Designing a nanobody against a pyridoxamine 5'-phosphate oxidase N-terminal domain-containing protein

Target sequence: MKDHVHKSGEKRHWRILNELPQDVLEAWCKPEKAINPVAIVATVDSDGYPRTAPFGSFRVVTPRLLRLISFRHHDTYKNLSRDGRVMVALVSPPDIAVSIRGHARIVREKMHTDERYAVVDIDVEEVKNDMVRTVAIESAITISAWEEFREWFNASLSEVEEM

Starting nanobody, numbered sequentially along the chain: QVQLQESGGGLVQAGGSLRLSCAVSGIEVGDAANYWYRQAPGKQRELVAIILSVGIAIYADSAKGRFTISRDNTKNTVYLQMDNLKPEDTAVYYCNAGGDNDGYWGQGTQVTVSS

Modelled complex:
Amino acid sequence: MKDHVHKSGEKRHWRILNELPQDVLEAWCKPEKAINPVAIVATVDSDGYPRTAPFGSFRVVTPRLLRLISFRHHDTYKNLSRDGRVMVALVSPPDIAVSIRGHARIVREKMHTDERYAVVDIDVEEVKNDMVRTVAIESAITISAWEEFREWFNASLSEVEEM
Amino acid sequence: QVQLQESGGGLVQAGGSLRLSCAVSGIEVGDAANYWYRQAPGKQRELVAIILSVGIAIYADSAKGRFTISRDNTKNTVYLQMDNLKPEDTAVYYCNAGGDNDGYWGQGTQVTVSS
């Protein structure tokens, strides 16, 4: 297949980077208190099998540092407490599909807002471009909070954004 | 052709301030993420600050609370206001549009902070 020179700069040509590139930052550095789009985080179960979970709390702190809120009684938290290896999938329109290899650290075991939840940082080690050329991404994963949880989301997200 | 030109560097005493400017031509500053990096002798280049096209700013830990990145679209210029400067801030400062490996680079401006 021919190597194609960029027209208008629409196509990404990088394959592997050690930090989040510009187009990922623009899409995933979310407004304050935003829960969308939702990231998928993979962790390692005790038997070595991969496990995934969605995170609307996902935040980009810097191009090499990510942050999220984890419920302390879920498998993802238990996995991260045992084995910090993670992969993060970010998928959003029109052409972002990346996997981020990183190492997780629990930086606050019990949140001030709600002690059932912890704050996890992920040190970015590798960002791989997984976007294929044959399709466009139509939408990201989006969620809406039930009304009775809006204040909880606002408070918990404020705690991590102020850190 | 895209060109970036830094200015505003110089010698300053510890605790002082400098404002760096990055004049951009060939693209609109508001259409890309704009970065400031720095590199001290014998050290790897490190991120200082980013301003995204949507206006969100990101800072390295060393810059938080002391440095402010901003953009003036009418002058097509990106700024880095550096306050409470420390000798550790001594470096060549580079502006960049579009990111480390794929973006456009300026030539750099020297900032020297004496104690």
């Amino acid at each position: 297949m021919k190597d194609h020179v960029h027209k208008s700069g629409e196509k990404r040509h990088w394959r592997i980077l050690n930090e989040l590139p510009q187009d990922v930052l623009e899409a995933w550095c979310k407004p304050e208190k935003a829960i969308n789009p939702v990231a998928i985080v993979a962790t390692v179960d005790s038997d070595g099998y991969p496990r995934t979970a969605p995170f609307g709390s996902f935040r980009v702190v810097t191009p090499r540092l990510l942050r999220l809120i984890s419920f302390r009684h879920h498998d993802t938290y238990k996995n991260l407490s045992r084995d910090g290896r993670v992969m993060v999938a970010l998928v959003s329109p029109p052409d972002i599909a990346v996997s981020i290899r990183g190492h997780a650290r629990i930086v606050r075991e019990k949140m001030h807002t709600d002690e059932r939840y912890a704050v996890v940082d992920i040190d970015v080690e590798e960002v791989k471009n997984d976007m294929v050329r044959t399709v466009a991404i139509e939408s990201a994963i989006t969620i809406s909070a039930w009304e009775e949880f809006r204040e909880w989301f606002n408070a918990s997200l404020s705690e991590v954004e102020e850190m | 052709q895209v060109q970036l030109q830094e200015s505003g560097g110089g010698l300053v005493q510890a605790g002082g301030s400098l404002r760096l400017s990055c004049a951009v031509s060939g693209i609109e500053v508001g259409d890309a993420a704009n970065y400031w990096y720095r590199q001290a002798p014998g050290k790897q280049r490190e991120l200082v600050a980013i301003i995204l096209s949507v206006g969100i700013a990101i800072y390295a830990d060393s810059a938080k609370g002391r440095f402010t990145i901003s953009r003036d679209n009418t002058k097509n210029t990106v700024y880095l206001q550096m306050d409470n400067l420390k000798p550790e801030d001594t470096a060549v400062y580079y502006c960049n549009a579009g990111g480390d490996n794929d973006g456009y680079w300026g030539q750099g401006t020297q900032v020297t902070v004496s104690s």

Every structure and binding effect described here is a computational prediction, not a measurement.

1. V54K/D100N gave a better predicted binder than the starting nanobody. In CDR2, Val54 had only grazed the target's Glu26, whereas the longer lysine hydrogen-bonded to the backbone of Glu26 and Cys29. In CDR3, Asp100 had sat near the target's Glu19, and neutral asparagine removed that pairing of negative charges. Either mutation could have helped. Both were kept, and this candidate became the template, the design on which further mutations were made.

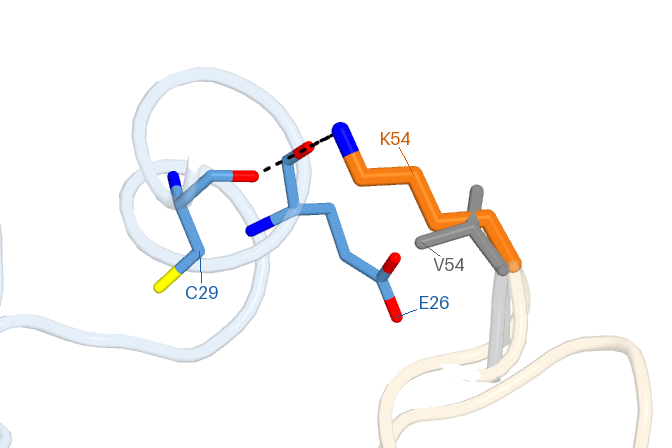
V54K beside the target's Glu26 and Cys29, with the old side chain in gray, the new one in orange and target residues in blue. Here and below, any dashes link polar atoms that lie close in one sampled model; only those that persist from model to model count as bonds in the text.

2. I58L/G98Q/G99K improved predicted binding and became the template. Leu58 in CDR2 rested against the target's Cys29, as isoleucine had. In CDR3, Gln98 packed against the target's Gln22, which glycine had hardly reached, and Lys99 brushed the same residue. The pose also shifted: the nanobody's Lys64 gained a hydrogen bond to the backbone of the target's Met163, while Ala33 lost its backbone bond to Gln22 and Asn101 left the target's Leu17. Replacing flexible glycines may have helped settle CDR3, but no single mutation can take the credit.

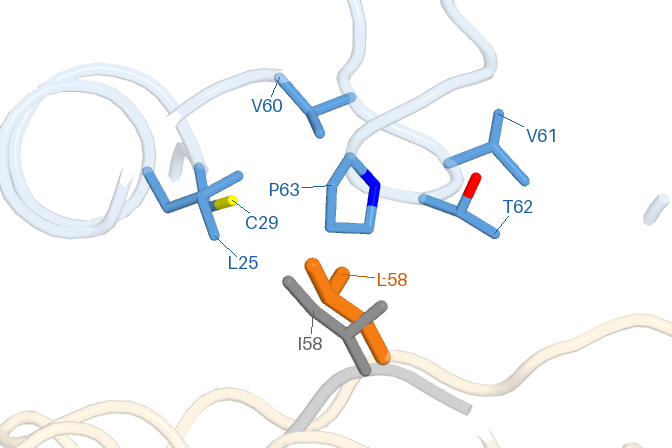
I58L with the target's Leu25, Cys29 and Val60 to Pro63.

3. N101K was a poorer predicted binder than the template and was dropped. In the shifted pose, Asn101 of CDR3 hydrogen-bonded to the backbone of the target's Arg12 and Asp23 and to the Asp23 side chain, while its own backbone bonded to Gln22. Lysine kept the packing against the target's Trp14 and formed salt bridges with Asp23 and Asp95, but gave up that network. A short amide, able both to donate and to accept hydrogen bonds, apparently suited the site better than a long, charged side chain.

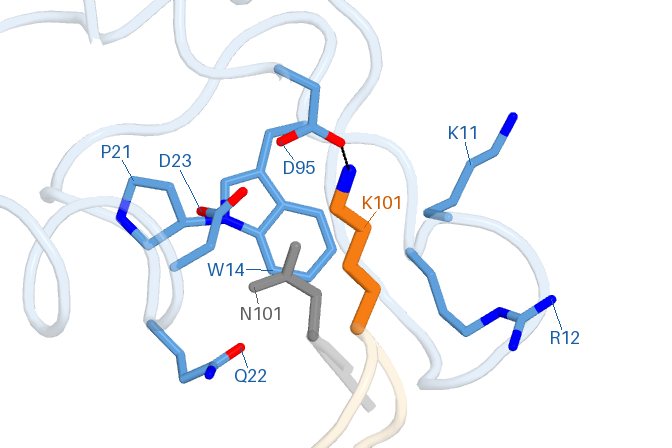
N101K among the target's Arg12, Trp14, Gln22, Asp23 and Asp95.

4. A33D/Y35F/L58R made a much poorer predicted binder, leaving the template unchanged. No reliable pose emerged. Ala33 and Tyr35 of CDR1 had lightly touched the target helix that carries Gln22, Leu25 and Glu26, and Leu58 had lain against Cys29. An aspartate near Glu26 might be repelled, and an arginine might fit badly against nonpolar Cys29, but neither effect could be separated from the loss of the tyrosine hydroxyl.

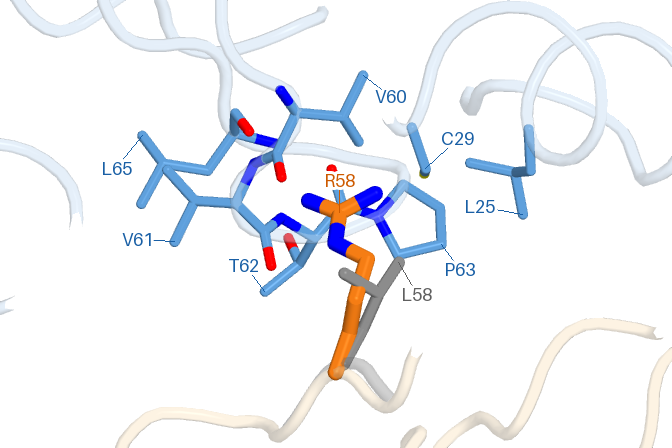
L58R, overlaid on the template's pose, near the target's Leu25, Cys29, Thr62 and Pro63.

5. With G103K, the nanobody became a better predicted binder, and the mutation was carried into the template. Neither glycine nor lysine at this CDR3 position made a lasting contact with the target, so direct contacts did not explain the gain. Nearby, Asn100 acquired a hydrogen bond from its backbone to the target's Gln22, which suggests an indirect effect on the shape of the loop.

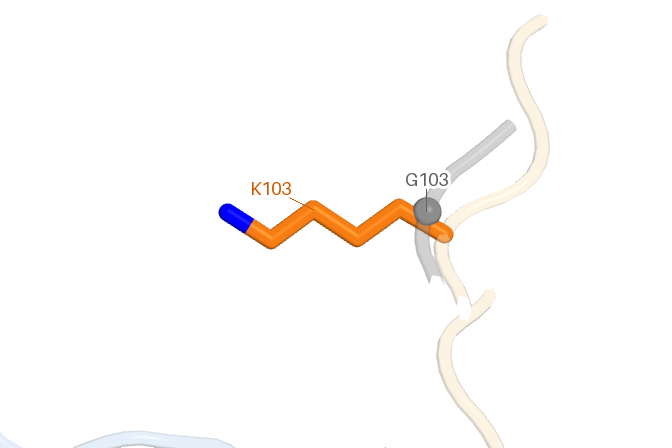
G103K, with no target residue close enough to be drawn.

6. L52F/L58F left the candidate a far poorer predicted binder, and it was set aside. Leu52 of CDR2 had nestled against the target's Leu25, Glu26 and Cys29, with Leu58 also meeting Cys29. With phenylalanine at both positions, the complex could not be modelled with confidence. The side chains were still hydrophobic, so the likelier problem was that one or both rigid rings were too bulky for the space.

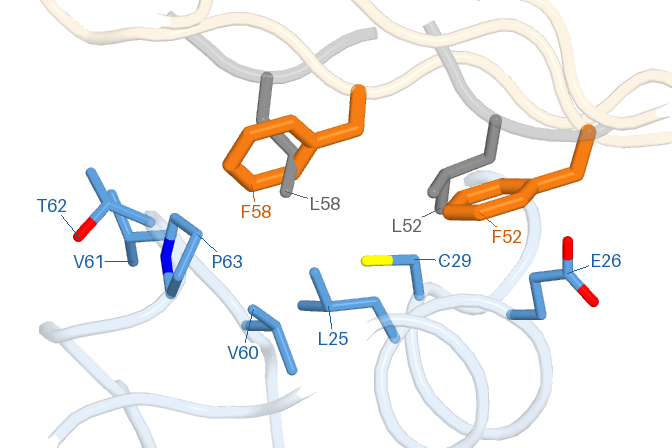
L52F and L58F with the target's Leu25, Glu26, Cys29 and Val60 to Pro63.

7. Predicted binding fell with N100E/N101D, so the template stayed. Asn100 had run along the target's N-terminal loop, bonding to the backbone of Gly9, packing against Glu10 and Lys11, and pairing backbone to backbone with Arg12. Glu100 merely skimmed Gln22. Asp101 lay against Lys11 and Arg12 without the asparagine's hydrogen bonds. Acids might seem a good match for those basic residues, but carboxylate side chains cannot donate hydrogen bonds to backbone carbonyls as amides can.

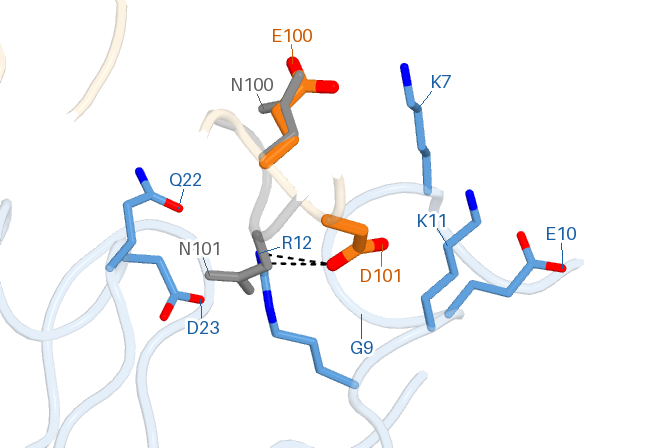
N100E and N101D near the target's Gly9 to Arg12, Gln22 and Asp23.

8. N101W produced a much poorer predicted binder and was rejected. Tryptophan spread across the target's Arg12, Trp14, Pro21 and Asp23, but reproduced none of the asparagine's hydrogen bonds. The effects reached other nanobody residues: Asn100 lost its bonds to Gly9 and Arg12, and Ile56 came away from the target's Lys30, although Ala33 gained packing against Gln22. Broader surface contact seemed a poor substitute for precisely placed polar groups.

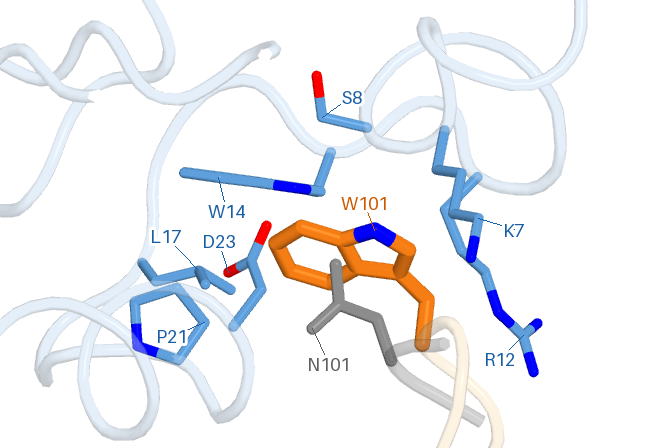
N101W among the target's Arg12, Trp14, Leu17, Pro21 and Asp23.

9. L52N was a far poorer predicted binder than the template and went no further. The model could no longer place the nanobody with any certainty. Asparagine is close to leucine in size but polar, so the result suggests that the patch formed by the target's Leu25, Glu26 and Cys29 needed a hydrophobic partner.

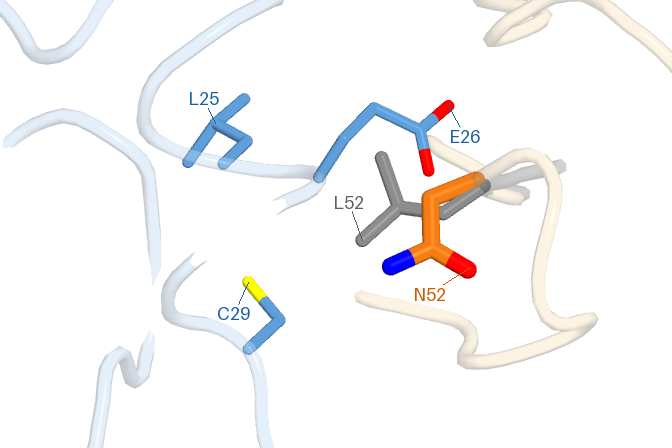
L52N, superimposed on the template's pose, facing the target's Leu25, Glu26 and Cys29.

10. L52K also gave a much poorer predicted binder and was discarded. Lysine could in principle pair with the target's Glu26, yet no dependable pose was found. As with asparagine, the probable cost was the loss of leucine's nonpolar fit against Leu25 and Cys29, which a neighboring opposite charge did not repay.

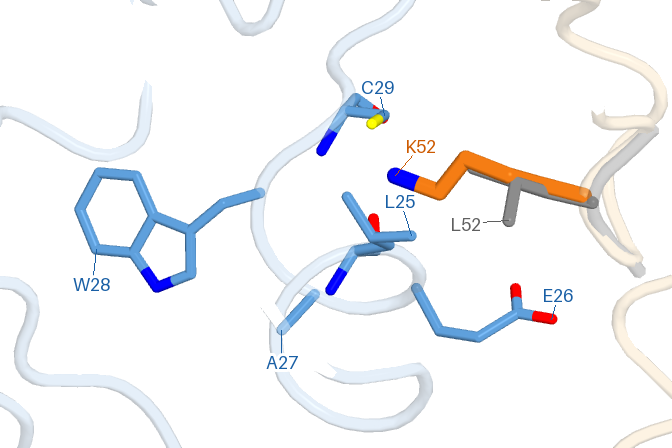
L52K, placed on the template's pose, beside the target's Leu25 to Cys29.

11. N101E made the nanobody a poorer predicted binder, and Asn101 was retained. Glutamate packed against the target's Lys11 but made none of the hydrogen bonds to Arg12, Gln22 or Asp23. Next door, Asn100 lost its hold on Gly9, Lys11 and Arg12. The two asparagines appeared to work as a unit, with position 101 helping to keep its neighbor against the target loop.

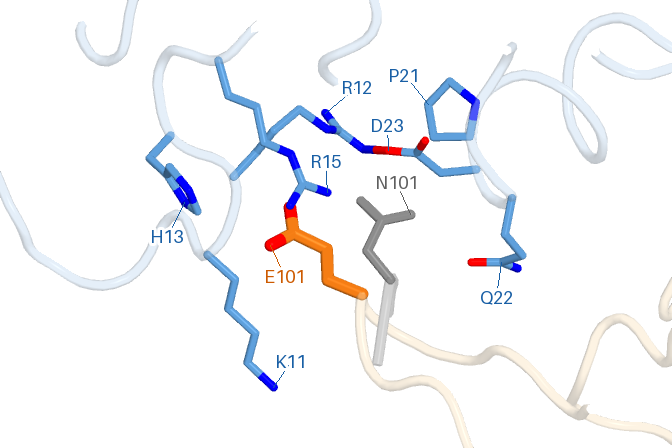
N101E near the target's Lys11, Arg12, Gln22 and Asp23.

12. S53K lowered predicted binding and was not kept. Ser53 in CDR2 had hydrogen-bonded to the target's Glu26 through both its backbone and its hydroxyl. Lysine preserved the backbone bond, but its side chain only lay against the glutamate, forming no salt bridge. Asn100 also lost its backbone bond to Gln22. The short hydroxyl was probably better placed for Glu26 than a charge on the end of a long chain.

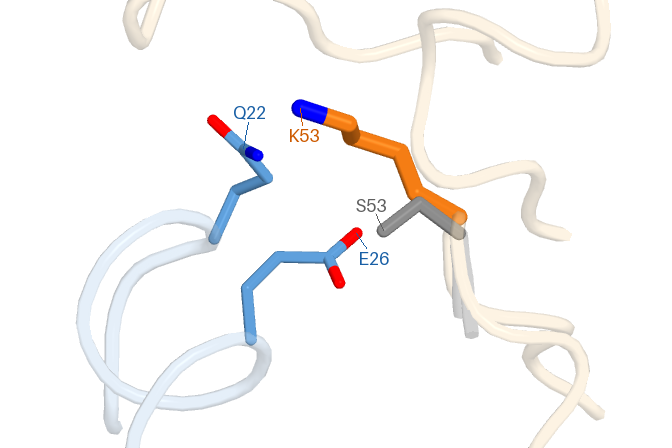
S53K with the target's Gln22 and Glu26.

13. Y35R/D102S yielded a far poorer predicted binder, and the template stood. The nanobody had no convincing pose. Asp102 in CDR3 had formed a salt bridge with the target's Arg12 and a hydrogen bond to His6, and neutral serine could not supply that charge pairing. Arginine, meanwhile, put a charge where Tyr35 had brushed the target's Gln22 and Leu25. Either mutation could have been responsible.

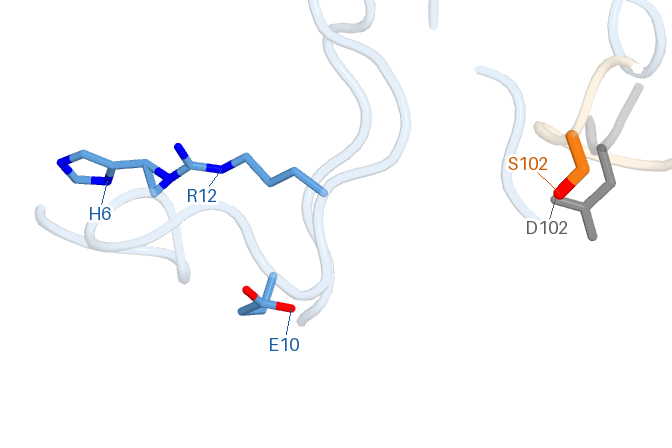
D102S beside the target's His6, Glu10 and Arg12.

14. The I50Q/L58F candidate was a much poorer predicted binder and was abandoned. Its position on the target was left uncertain. Ile50 of CDR2 had packed against the target's Pro63, a nonpolar contact likely to suit glutamine less well, and phenylalanine added bulk where Leu58 met Cys29. Both candidates containing L58F had now fared badly, but each carried another mutation that could account for the loss.

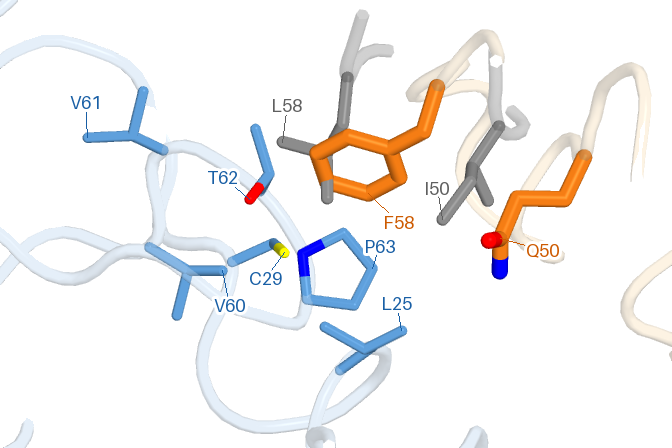
I50Q and L58F with the target's Leu25, Cys29 and Val60 to Pro63.

15. N101V resulted in a far poorer predicted binder and was not adopted. Valine touched the target's Lys11 and Arg12 but had no polar side-chain group to offer. As with tryptophan, Asn100 lost its bonds to Gly9 and Arg12 while Ala33 settled against Gln22. Since small and large hydrophobic residues both did so badly, the missing hydrogen bonds were a likelier explanation than size alone.

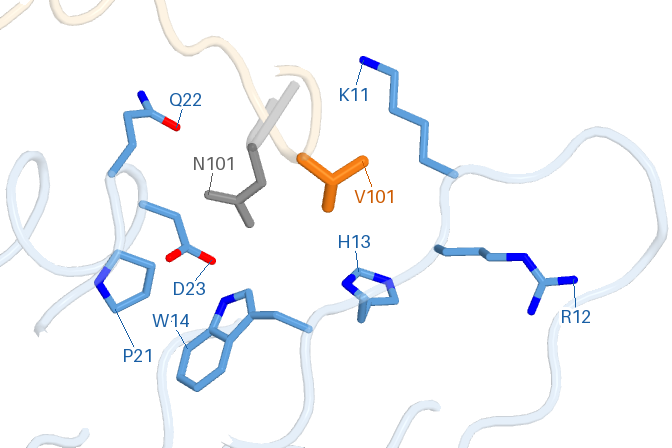
N101V among the target's Lys11, Arg12, Trp14, Gln22 and Asp23.

16. Y59W/D102P was a much poorer predicted binder, so neither mutation was kept. Trp59 in CDR2 only skirted the target's Val61 and Thr62, just as tyrosine had. Pro102 made no stable contact, giving up the aspartate's links to His6 and Arg12. Asn100 also came away from Gly9, Lys11 and Arg12, while Ala33 gained contact with Gln22. The losses pointed to the proline, which removes a charge and constrains the backbone, although it was not tested alone.

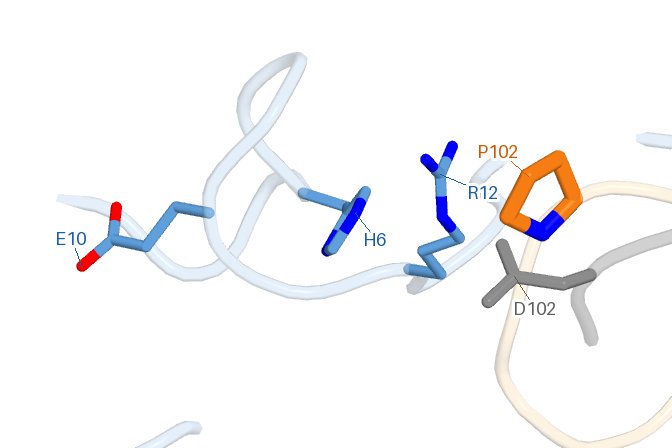
D102P near the target's His6, Glu10 and Arg12.

17. K54T/N100D/N101D came out as a poorer predicted binder, and the template was retained. Thr54 scarcely reached the target's Glu26 and lacked the lysine's hydrogen bonds to the target backbone, and Ile56 lost contact with Lys30. Asp100 formed a salt bridge with the target's Lys11, but Asp101 sat close to the like-charged Asp23, and the hydrogen bonds of both asparagines were gone. The new salt bridge seemed too little to offset the combined losses.

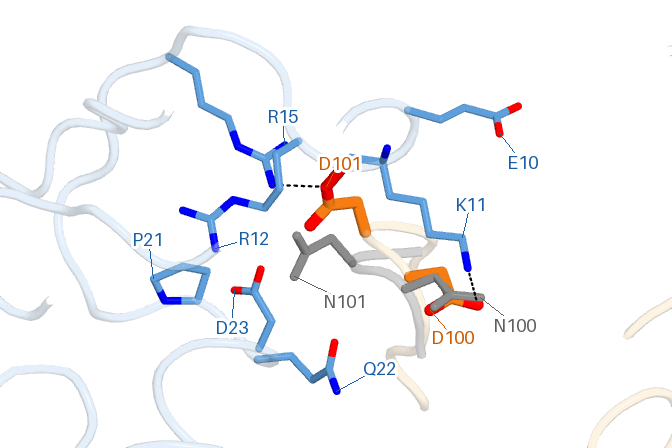
N100D and N101D with the target's Glu10, Lys11, Arg12, Gln22 and Asp23.

The best design overall was candidate 5, which carried V54K/I58L/G98Q/G99K/D100N/G103K. It was a far better predicted binder than the starting nanobody, and its interface was modelled with confidence.

Final sequence: QVQLQESGGGLVQAGGSLRLSCAVSGIEVGDAANYWYRQAPGKQRELVAIILSKGIALYADSAKGRFTISRDNTKNTVYLQMDNLKPEDTAVYYCNAQKNNDKYWGQGTQVTVSS

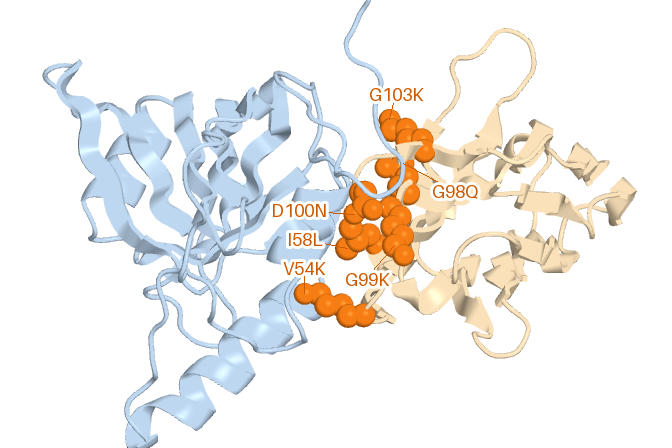
The whole final complex, with the target in pale blue, the nanobody in pale orange and the side chains that differ from the start as orange spheres.

The predictions favored a binder that met this target with a compact hydrophobic face. The nanobody's Leu52 covered the target's Leu25, Glu26 and Cys29, Ile56 and Leu58 joined it around Cys29, and Leu47 and Ile50 rested on Pro63. At the edge of this face, Ser53 offered a short hydroxyl to Glu26, and Lys54 reached the target backbone at Glu26 and Cys29. A polar or charged residue at 52 and lysine at 53 were disfavored. Aromatic rings at 52 and 58, arginine at 58, glutamine at 50 and mutations at 33 and 35 also deserve caution, though these were seen only in combinations.

In CDR3, the predictions favored precise polar contacts. Gln98 packed against the target's Gln22, the neutral amides of Asn100 and Asn101 hydrogen-bonded to Gly9, Arg12 and Asp23, and the acidic Asp102 paired with Arg12 and His6. Lysine was preferred to glycine at 103 despite making no steady contact. Every replacement tried for Asn101 lowered predicted binding, the hydrophobic ones most of all, and both candidates lacking Asp102 fared much worse. Above all, the predictions argued against trading these hydrogen bonds for extra bulk or a new salt bridge.